Side-chain replacements in a minibinder against a MarR family regulator

The target was a putative MarR family transcriptional regulator from Ilumatobacter: MTGSDSGAPGADDFEARAAARVSDLGDDIDVTTFAAMFDLFRASARLISDLENTVHRPAGLSTAGFRVLFTVWVFESLEPRQIAHLSGVSRAAVSGVVATLERDGFVTRTRRTDDRRLISVEPTDAGRAVLASAYQQQNLRERELFSTLSADELAQFTATLRKLLAT

The starting design was a minibinder of 63 residues: KKKSVKDKTKEEIKKFFKDLLKDTLEFLKKNGGDSPFYKADVKFAKEFFKYMMEQMLKIVEKQ

Here is the predicted structure of the unmutated complex.
Amino acid sequence: MTGSDSGAPGADDFEARAAARVSDLGDDIDVTTFAAMFDLFRASARLISDLENTVHRPAGLSTAGFRVLFTVWVFESLEPRQIAHLSGVSRAAVSGVVATLERDGFVTRTRRTDDRRLISVEPTDAGRAVLASAYQQQNLRERELFSTLSADELAQFTATLRKLLAT
Amino acid sequence: KKKSVKDKTKEEIKKFFKDLLKDTLEFLKKNGGDSPFYKADVKFAKEFFKYMMEQMLKIVEKQ
């Protein structure tokens, strides 16, 4: 897998350039931890952006829309405040995202039977269908995105992430 | 020669990351502006350097 664009690990390499600059801030900076966080953030941003462009938008969803719809699908019925908490979409954004999903026929807002002051957001059959279809496409794209890893590498990657999450 | 992060002022840390972000965005445009990853890398740089700045500010603030 060597190529003409292997790139010197010098000034033009994004991570190496950032590490060199950050090392100037203090000699007590752990460059290994920096690299791990840098790569985790960067890989996440690239993967999410790819899925947004190849899966979510073609299904008629923003990434925030996909997250909200998925969250509501998992829990079946949620108030907007719970949606923000569980989906990671900001409270300021949730109202607009839900309105868009409702306009597109993927969720409904209903007043709670036990307290009409409260609004529940629930998936429609169309919302369940678009999510199921989008998830199938996402799984296919994820396989492609991870195809540069061997099966053993992917298993080790997953195990390593689980270690971080267990702390 | 270079000293600990804890010896920096808040203003020094903020300026450092502001300058780092500016230089990084210029680098990304020059070296990857045509890349399908360009927008994701720009978003990453903004989010990650904000995160890094906040962590370094916490070190200084605890003194």

The site was largely helical. The target offered a hydrophobic surface made of Phe14, Phe34, Met37, Phe38 and Phe41, positive charges at Arg21, Arg42 and Arg46, and a helix ending at Leu25 that led into a loop carrying Asp27, Asp28 and Ile29. The binder met this site with two helices, while its N-terminal tail lay along the target's loop.

All structures and binding outcomes described here were predicted computationally, not measured. Each mutant was made from, and compared with, the best design so far, called the reference.

The first mutant carried p.Gly32Met, in the binder's first helix, where the glycine had no consistent contact with the target. It ranked better and became the reference. Met32 only grazed the target's Arg42 and Arg46, while binder Phe27 gained a contact with target Asp13. Methionine favors a helix much more than glycine does, so the benefit may have come from a steadier helix as much as from direct contact.

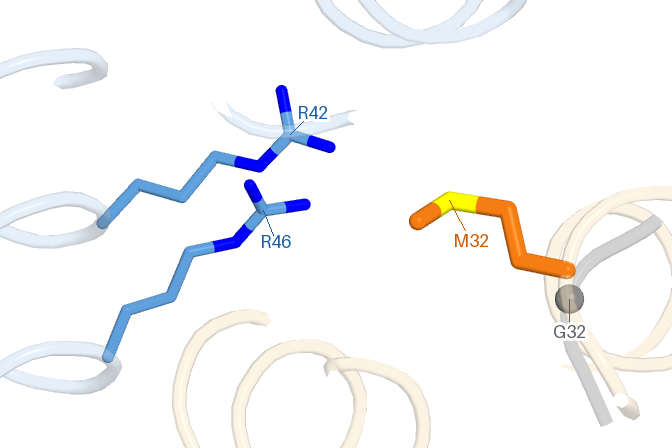
The p.Gly32Met replacement beside target Arg42 and Arg46, with the old residue in gray, the new side chain in orange and target residues in blue. Throughout, dashed lines are the polar contacts of just the one model drawn; some don't hold up in repeat predictions, and the text doesn't count them.

In p.Thr24Phe/p.Phe37Asn, each helix received a replacement. Thr24, in the first, had rested against target Phe14, and Phe37, in the second, against target Arg46. Predicted binding was reduced, and the pair was dropped. Phe24 reached the target's Phe14, Arg17 and Ala18, and Asn37 stayed on Arg46, but binder Phe16 lost target Arg21 and binder Phe27 lost target Asp13. The bulky new ring may have displaced its neighbors along the helix, although this mutant could not separate the two replacements.

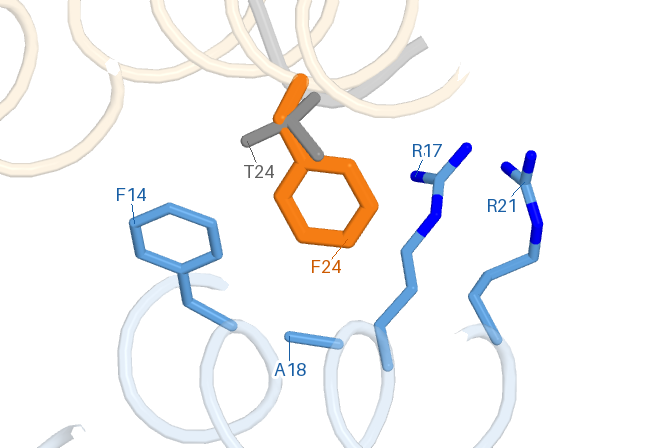
The p.Thr24Phe replacement with target Phe14, Arg17, Ala18 and Arg21.

Next, p.Phe37Asn was tried alone, removing the ring that lay against target Arg46. Predicted binding was essentially unchanged, and the reference stayed. Asn37 still touched Arg46, though a few contacts elsewhere slipped, including the same ones at binder Phe16 and Phe27. The ring at position 37 thus seemed dispensable, and the previous loss pointed to Phe24, for reasons those slipped contacts alone could not explain.

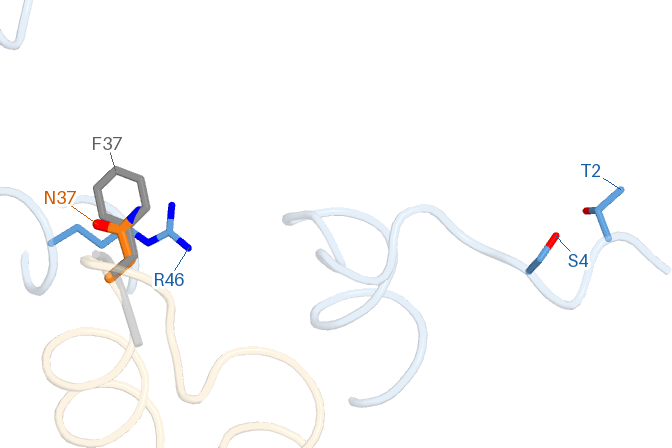
The p.Phe37Asn replacement with target Thr2, Ser4 and Arg46.

The replacement p.Val5Thr put a hydroxyl group into the binder's tail, where Val5 had touched target Ile29 and hydrogen-bonded through its backbone to target Asp28. This mutant ranked worse and was set aside. Thr5 held no stable contact, and the hydrogen bonds from binder Lys3 to target Asp27 and from binder Ser4 to target Asp28 also disappeared. In this design, a small change was apparently enough to loosen the tail.

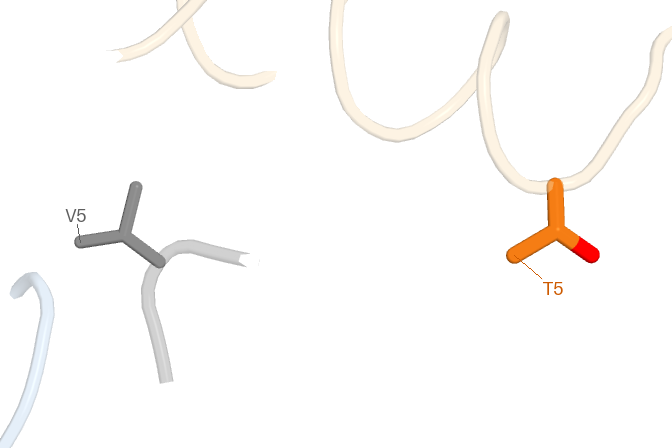
The p.Val5Thr replacement, with the old binder laid onto the new pose and no target residue near enough to draw.

Late in the second helix, p.Met56Leu altered a residue that sat against the target's Leu25 and Ile29. The mutant ranked about level with the reference and was not kept. Leu56 merely brushed Leu25, which suggested that the methionine's fuller contact had contributed little.

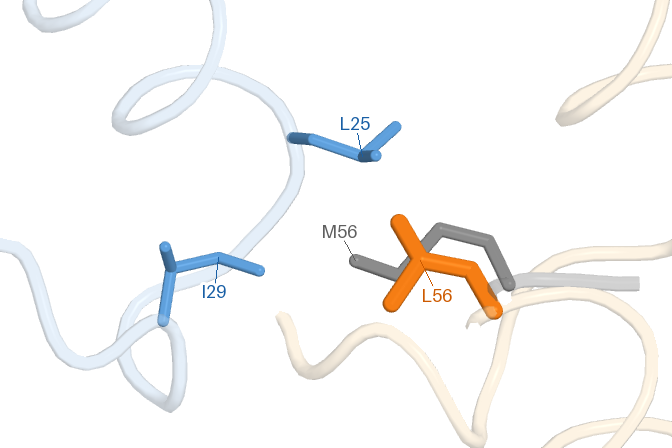
The p.Met56Leu replacement near target Leu25 and Ile29.

In the middle of that helix, p.Phe48Leu replaced a ring nestled among the target's Phe34, Met37, Phe38 and Phe41. Predicted affinity was lower, so Phe48 stayed. Leucine held on to Phe38 and Phe41 but no longer reached Phe34 or Met37, and the tail's contacts shifted too. Being hydrophobic was probably not sufficient here, since a broad, flat ring can cover more of such an aromatic patch.

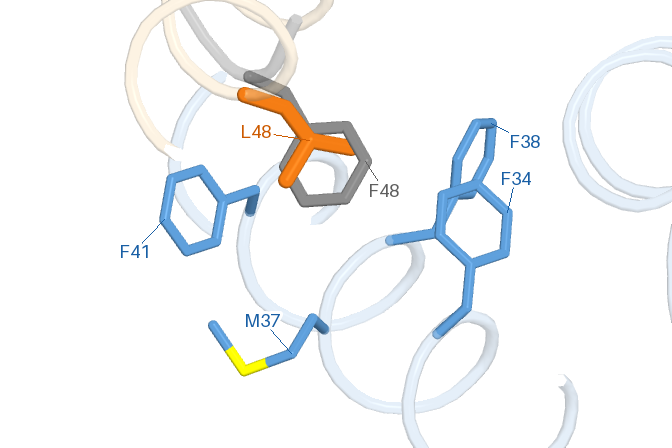
The p.Phe48Leu replacement among target Phe34, Met37, Phe38 and Phe41.

Back in the first helix, p.Phe17Ile changed a residue that leaned on target Leu25. The mutant ranked worse and was discarded. Ile17 had no lasting contact with the target, and a new contact between binder Met52 and target Val22 did not compensate. The shorter, branched side chain seemed unable to span the gap to Leu25.

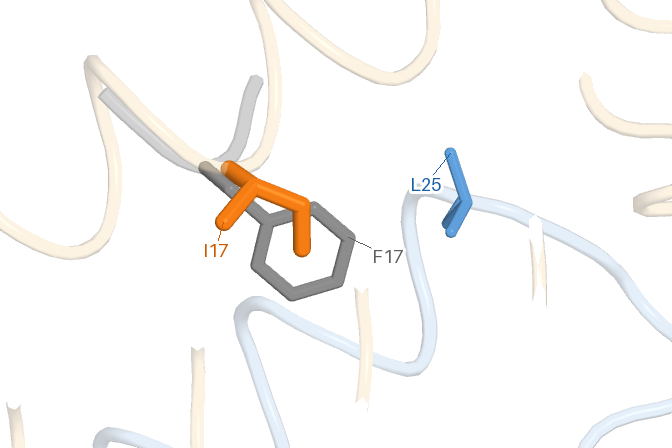
The p.Phe17Ile replacement beside target Leu25.

The mutant p.Phe16Ile/p.Phe44Trp shrank one aromatic residue and enlarged another. Phe16 had lain against the target's Arg21, Val22 and Leu25, and Phe44, in the second helix, among its Phe14, Phe38, Phe41 and Arg42. Predicted binding was greatly reduced, and neither replacement was kept. The binder could not be placed reliably on the target, so there were no new contacts to interpret, and either replacement or both could have been responsible.

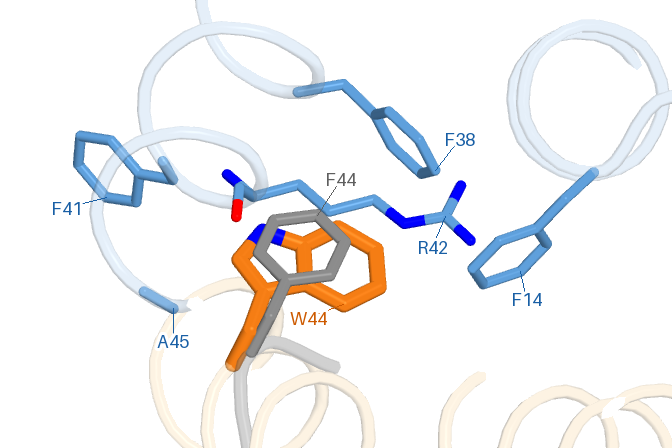
The p.Phe44Trp replacement with target Phe14, Phe38, Phe41, Arg42 and Ala45.

With p.Phe49Tyr, a hydroxyl was added to a second-helix ring that only just reached target Ala18. Predicted affinity hardly moved, and the reference stood. Tyr49 made glancing contact with the target's Phe14 and Ala18. This loosely engaged position presumably had room for the hydroxyl but little to offer it.

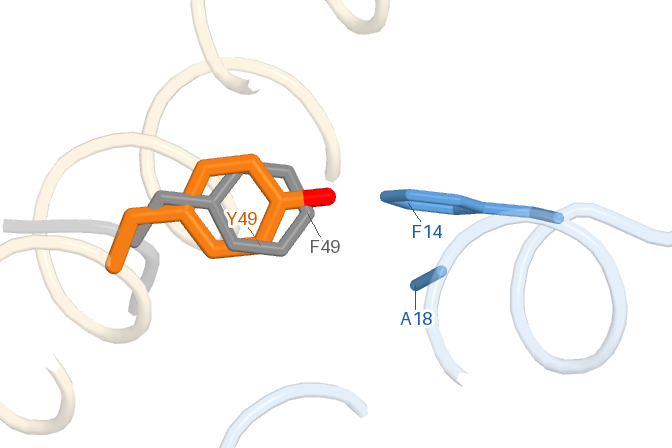
The p.Phe49Tyr replacement near target Phe14 and Ala18.

The replacement p.Asp41Asn, also in the second helix, exchanged a carboxylate for a neutral amide. Asp41 had formed salt bridges with the target's Arg42 and Arg46. The mutant ranked far worse and was rejected. No trustworthy bound arrangement emerged. Because asparagine is nearly the same size and shape as aspartate, the likely cause was the loss of negative charge opposite the arginines.

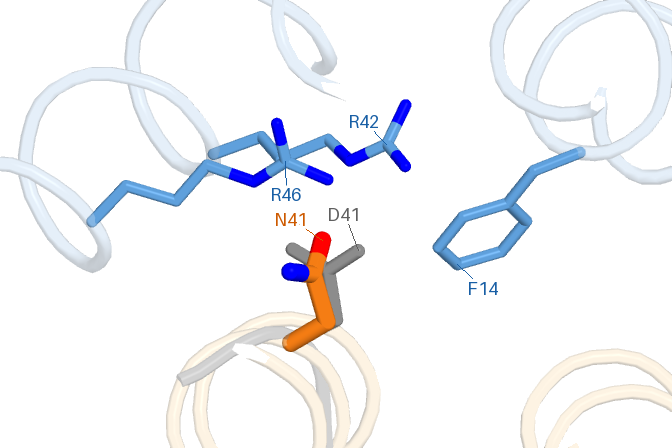
The p.Asp41Asn mutant laid onto the earlier design's pose, with target Phe14, Arg42 and Arg46.

In the tail, p.Lys8Tyr replaced a lysine that rested on target Leu25. Predicted binding was improved, and this mutant, which retained Met32, became the reference. Tyr8 lay against Leu25 and also hydrogen-bonded to its backbone. Binder Lys1 gained contacts with the target's Asp24 and Gly26 and a salt bridge with its Asp27. Tyrosine offers both a ring for packing and a hydroxyl for hydrogen bonding, a combination that may have helped settle the tail.

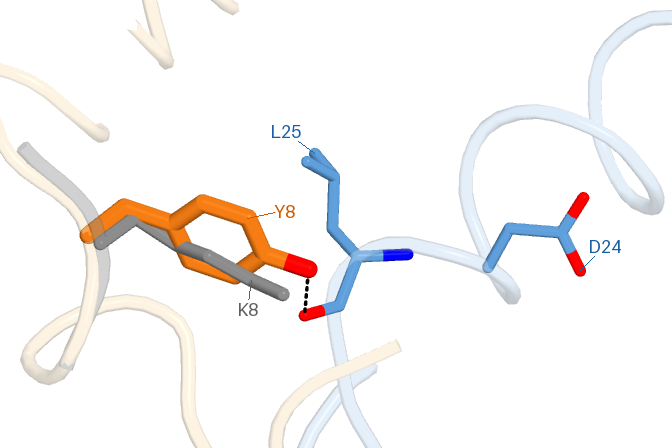
The p.Lys8Tyr replacement beside target Asp24 and Leu25.

Then came p.Phe16Tyr/p.Asp41Leu. In the new reference, Phe16 touched target Leu25, and Asp41 still paired with target Arg42 and Arg46. Predicted affinity was much lower, and the pair was dropped. The binder's placement was too uncertain to give contacts. Removing the charge at position 41 was the natural suspect, given the asparagine result, but this mutant alone could not clear Tyr16.

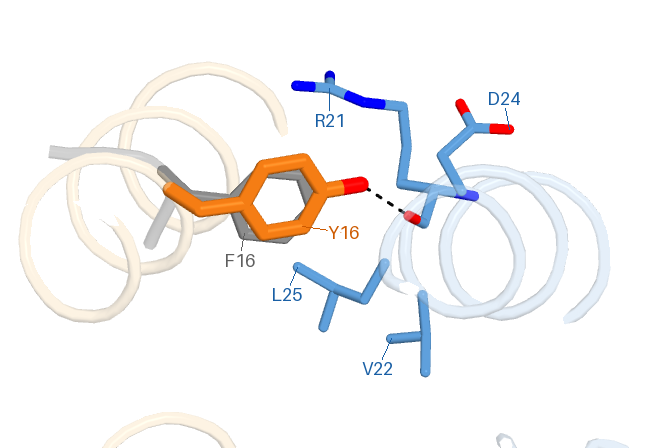
The p.Phe16Tyr replacement with target Arg21, Val22, Asp24 and Leu25.

The tail replacement p.Val5Thr returned, now in a reference where Val5 made only its backbone hydrogen bond to target Asp28. Predicted binding was about unchanged, and valine was retained. Thr5 kept that bond, added another to Asp28, and touched the target's Leu25, Asp28 and Ile29, while binder Lys1 lost target Gly26 and Asp27. Tyr8 may have secured the tail well enough to absorb a change that had earlier dislodged it.

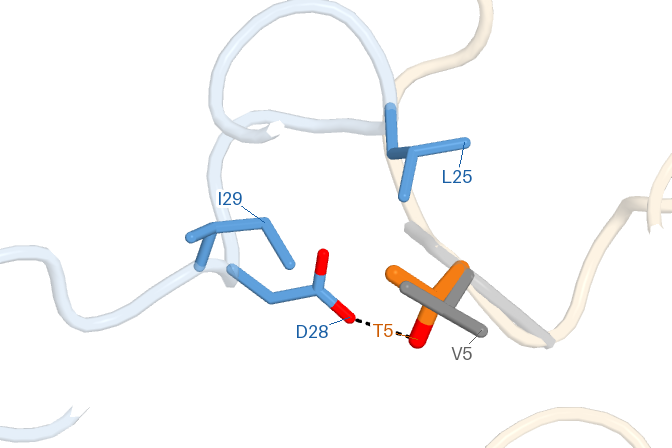
The p.Val5Thr replacement with target Leu25, Asp28 and Ile29.

The next mutant carried p.Phe44Trp by itself, enlarging the ring that sat among the target's Phe14, Phe38, Phe41 and Arg42. It ranked far worse, so Phe44 stayed. Trp44 touched the same residues, and binder Phe27 and Asn31 even gained contact with target Pro9, so the contacts did not explain the drop. Perhaps the larger ring fitted the space poorly. This replacement could have accounted for the earlier result with p.Phe16Ile/p.Phe44Trp, leaving the effect of Ile16 unknown.

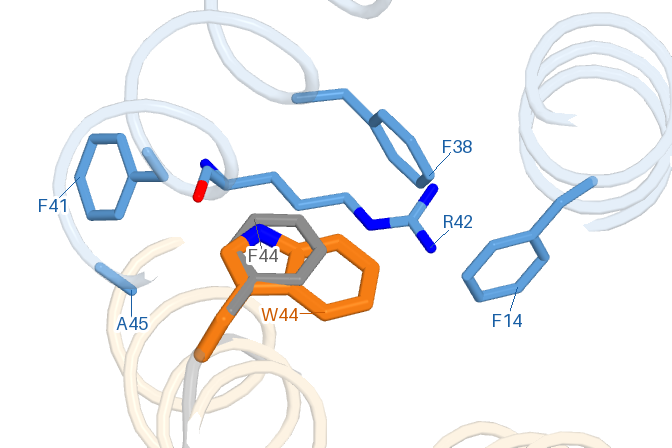
The single p.Phe44Trp replacement among target Phe14, Phe38, Phe41, Arg42 and Ala45.

At the binder's C-terminus, p.Gln63Asn shortened a residue with no regular partner on the target. The ranking was much the same, and the replacement was not adopted. Asn63 found no partner either, consistent with a position outside the interface.

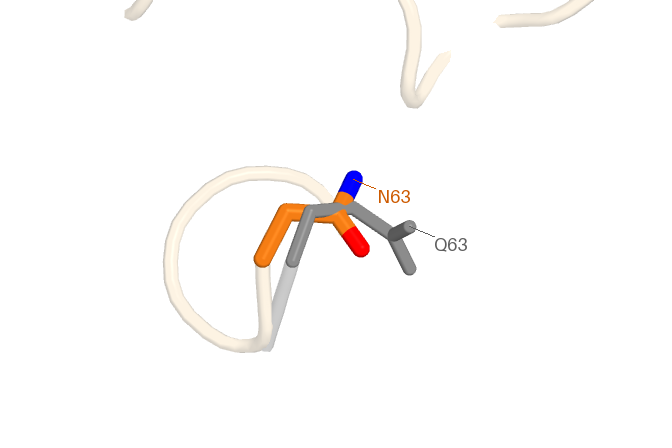
The p.Gln63Asn replacement, with no target residue close enough to show.

The mutant p.Ser4Arg/p.Phe16Tyr changed a tail serine that hydrogen-bonded to target Asp28 and the first-helix ring that touched target Leu25. Predicted affinity was similar, and the reference remained. Arg4 lay against Asp28 without forming a salt bridge. Tyr16 touched the target's Arg21 and Leu25 and hydrogen-bonded to the Arg21 backbone, while binder Lys1 lost target Gly26 and Asp27. Gains and losses may have cancelled, but Tyr16 looked tolerable, which strengthened the case against Leu41 in the earlier pair.

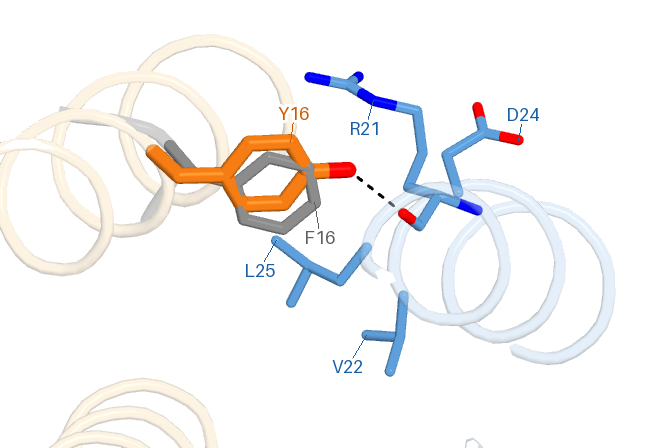
The p.Phe16Tyr replacement beside target Arg21, Val22, Asp24 and Leu25.

The replacement p.Met56Leu was then repeated in the Tyr8 reference, where the methionine contacted only target Leu25. Once more the mutant ranked about the same and was not carried forward. Leu56 skimmed Leu25, again suggesting that either hydrophobic side chain would serve.

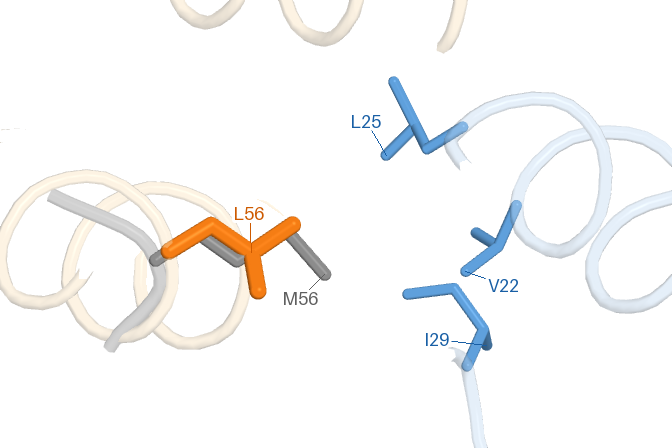
The p.Met56Leu replacement with target Val22, Leu25 and Ile29.

In p.Thr24Ser/p.Phe37Asn, the threonine against target Phe14 lost a methyl group, and the ring against target Arg46 gave way to a small amide. Predicted affinity was higher, and both replacements entered the reference. Ser24 and Asn37 kept the same partners, and binder Phe49 now settled against target Phe14. Since Asn37 alone had been neutral in an earlier reference, Ser24 was the likelier contributor, though it was never tried alone. A smaller residue here may have let Phe14 sit closer to the binder, which would also fit the poorer ranking with Phe24.

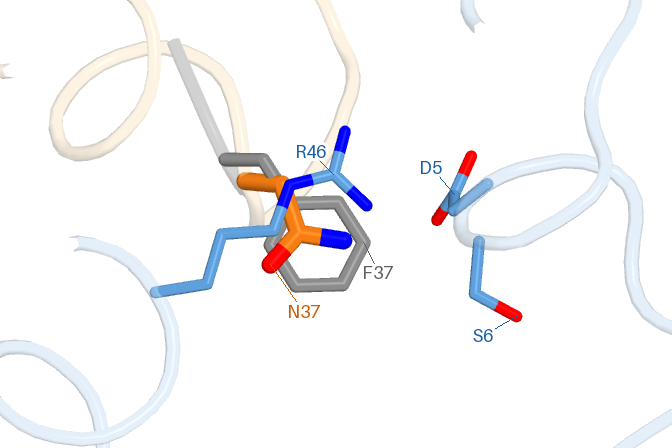
The p.Phe37Asn replacement with target Asp5, Ser6 and Arg46.

That mutant was the best design overall. It carried p.Lys8Tyr/p.Thr24Ser/p.Gly32Met/p.Phe37Asn, ranked far better than the start, and had a confidently predicted interface.

Its sequence was: KKKSVKDYTKEEIKKFFKDLLKDSLEFLKKNMGDSPNYKADVKFAKEFFKYMMEQMLKIVEKQ

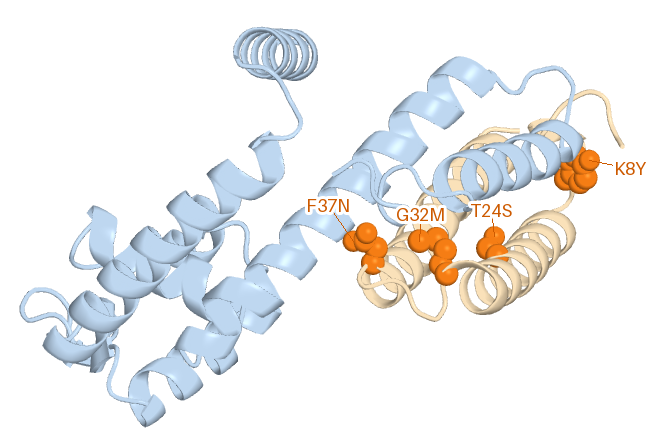
The whole final complex, with the target in pale blue, the binder in pale orange and the side chains that differ from the start as orange spheres.

Taken together, the predictions favored a binder with a negative charge at position 41, facing the target's Arg42 and Arg46, and phenylalanines at positions 44 and 48 on the aromatic surface around target Phe38 and Phe41. At target Leu25, they favored the reach of phenylalanine at binder position 17 and a tyrosine at position 8 that could both pack and hydrogen-bond. They also favored methionine over glycine at position 32 and, less certainly, a small residue at position 24, opposite target Phe14. Binder positions 37, 49, 56 and 63 tolerated the replacements tried, while the salt bridge from binder Asp23 to target Arg21 was present in the final design but never probed.

The changes to avoid most, because they were expected to reduce affinity sharply, were neutralizing the binder's Asp41 and enlarging its Phe44 to tryptophan. The predictions also disfavored leucine at position 48, isoleucine at position 17, probably a bulky ring at position 24, and threonine at position 5 when the tail lacked Tyr8.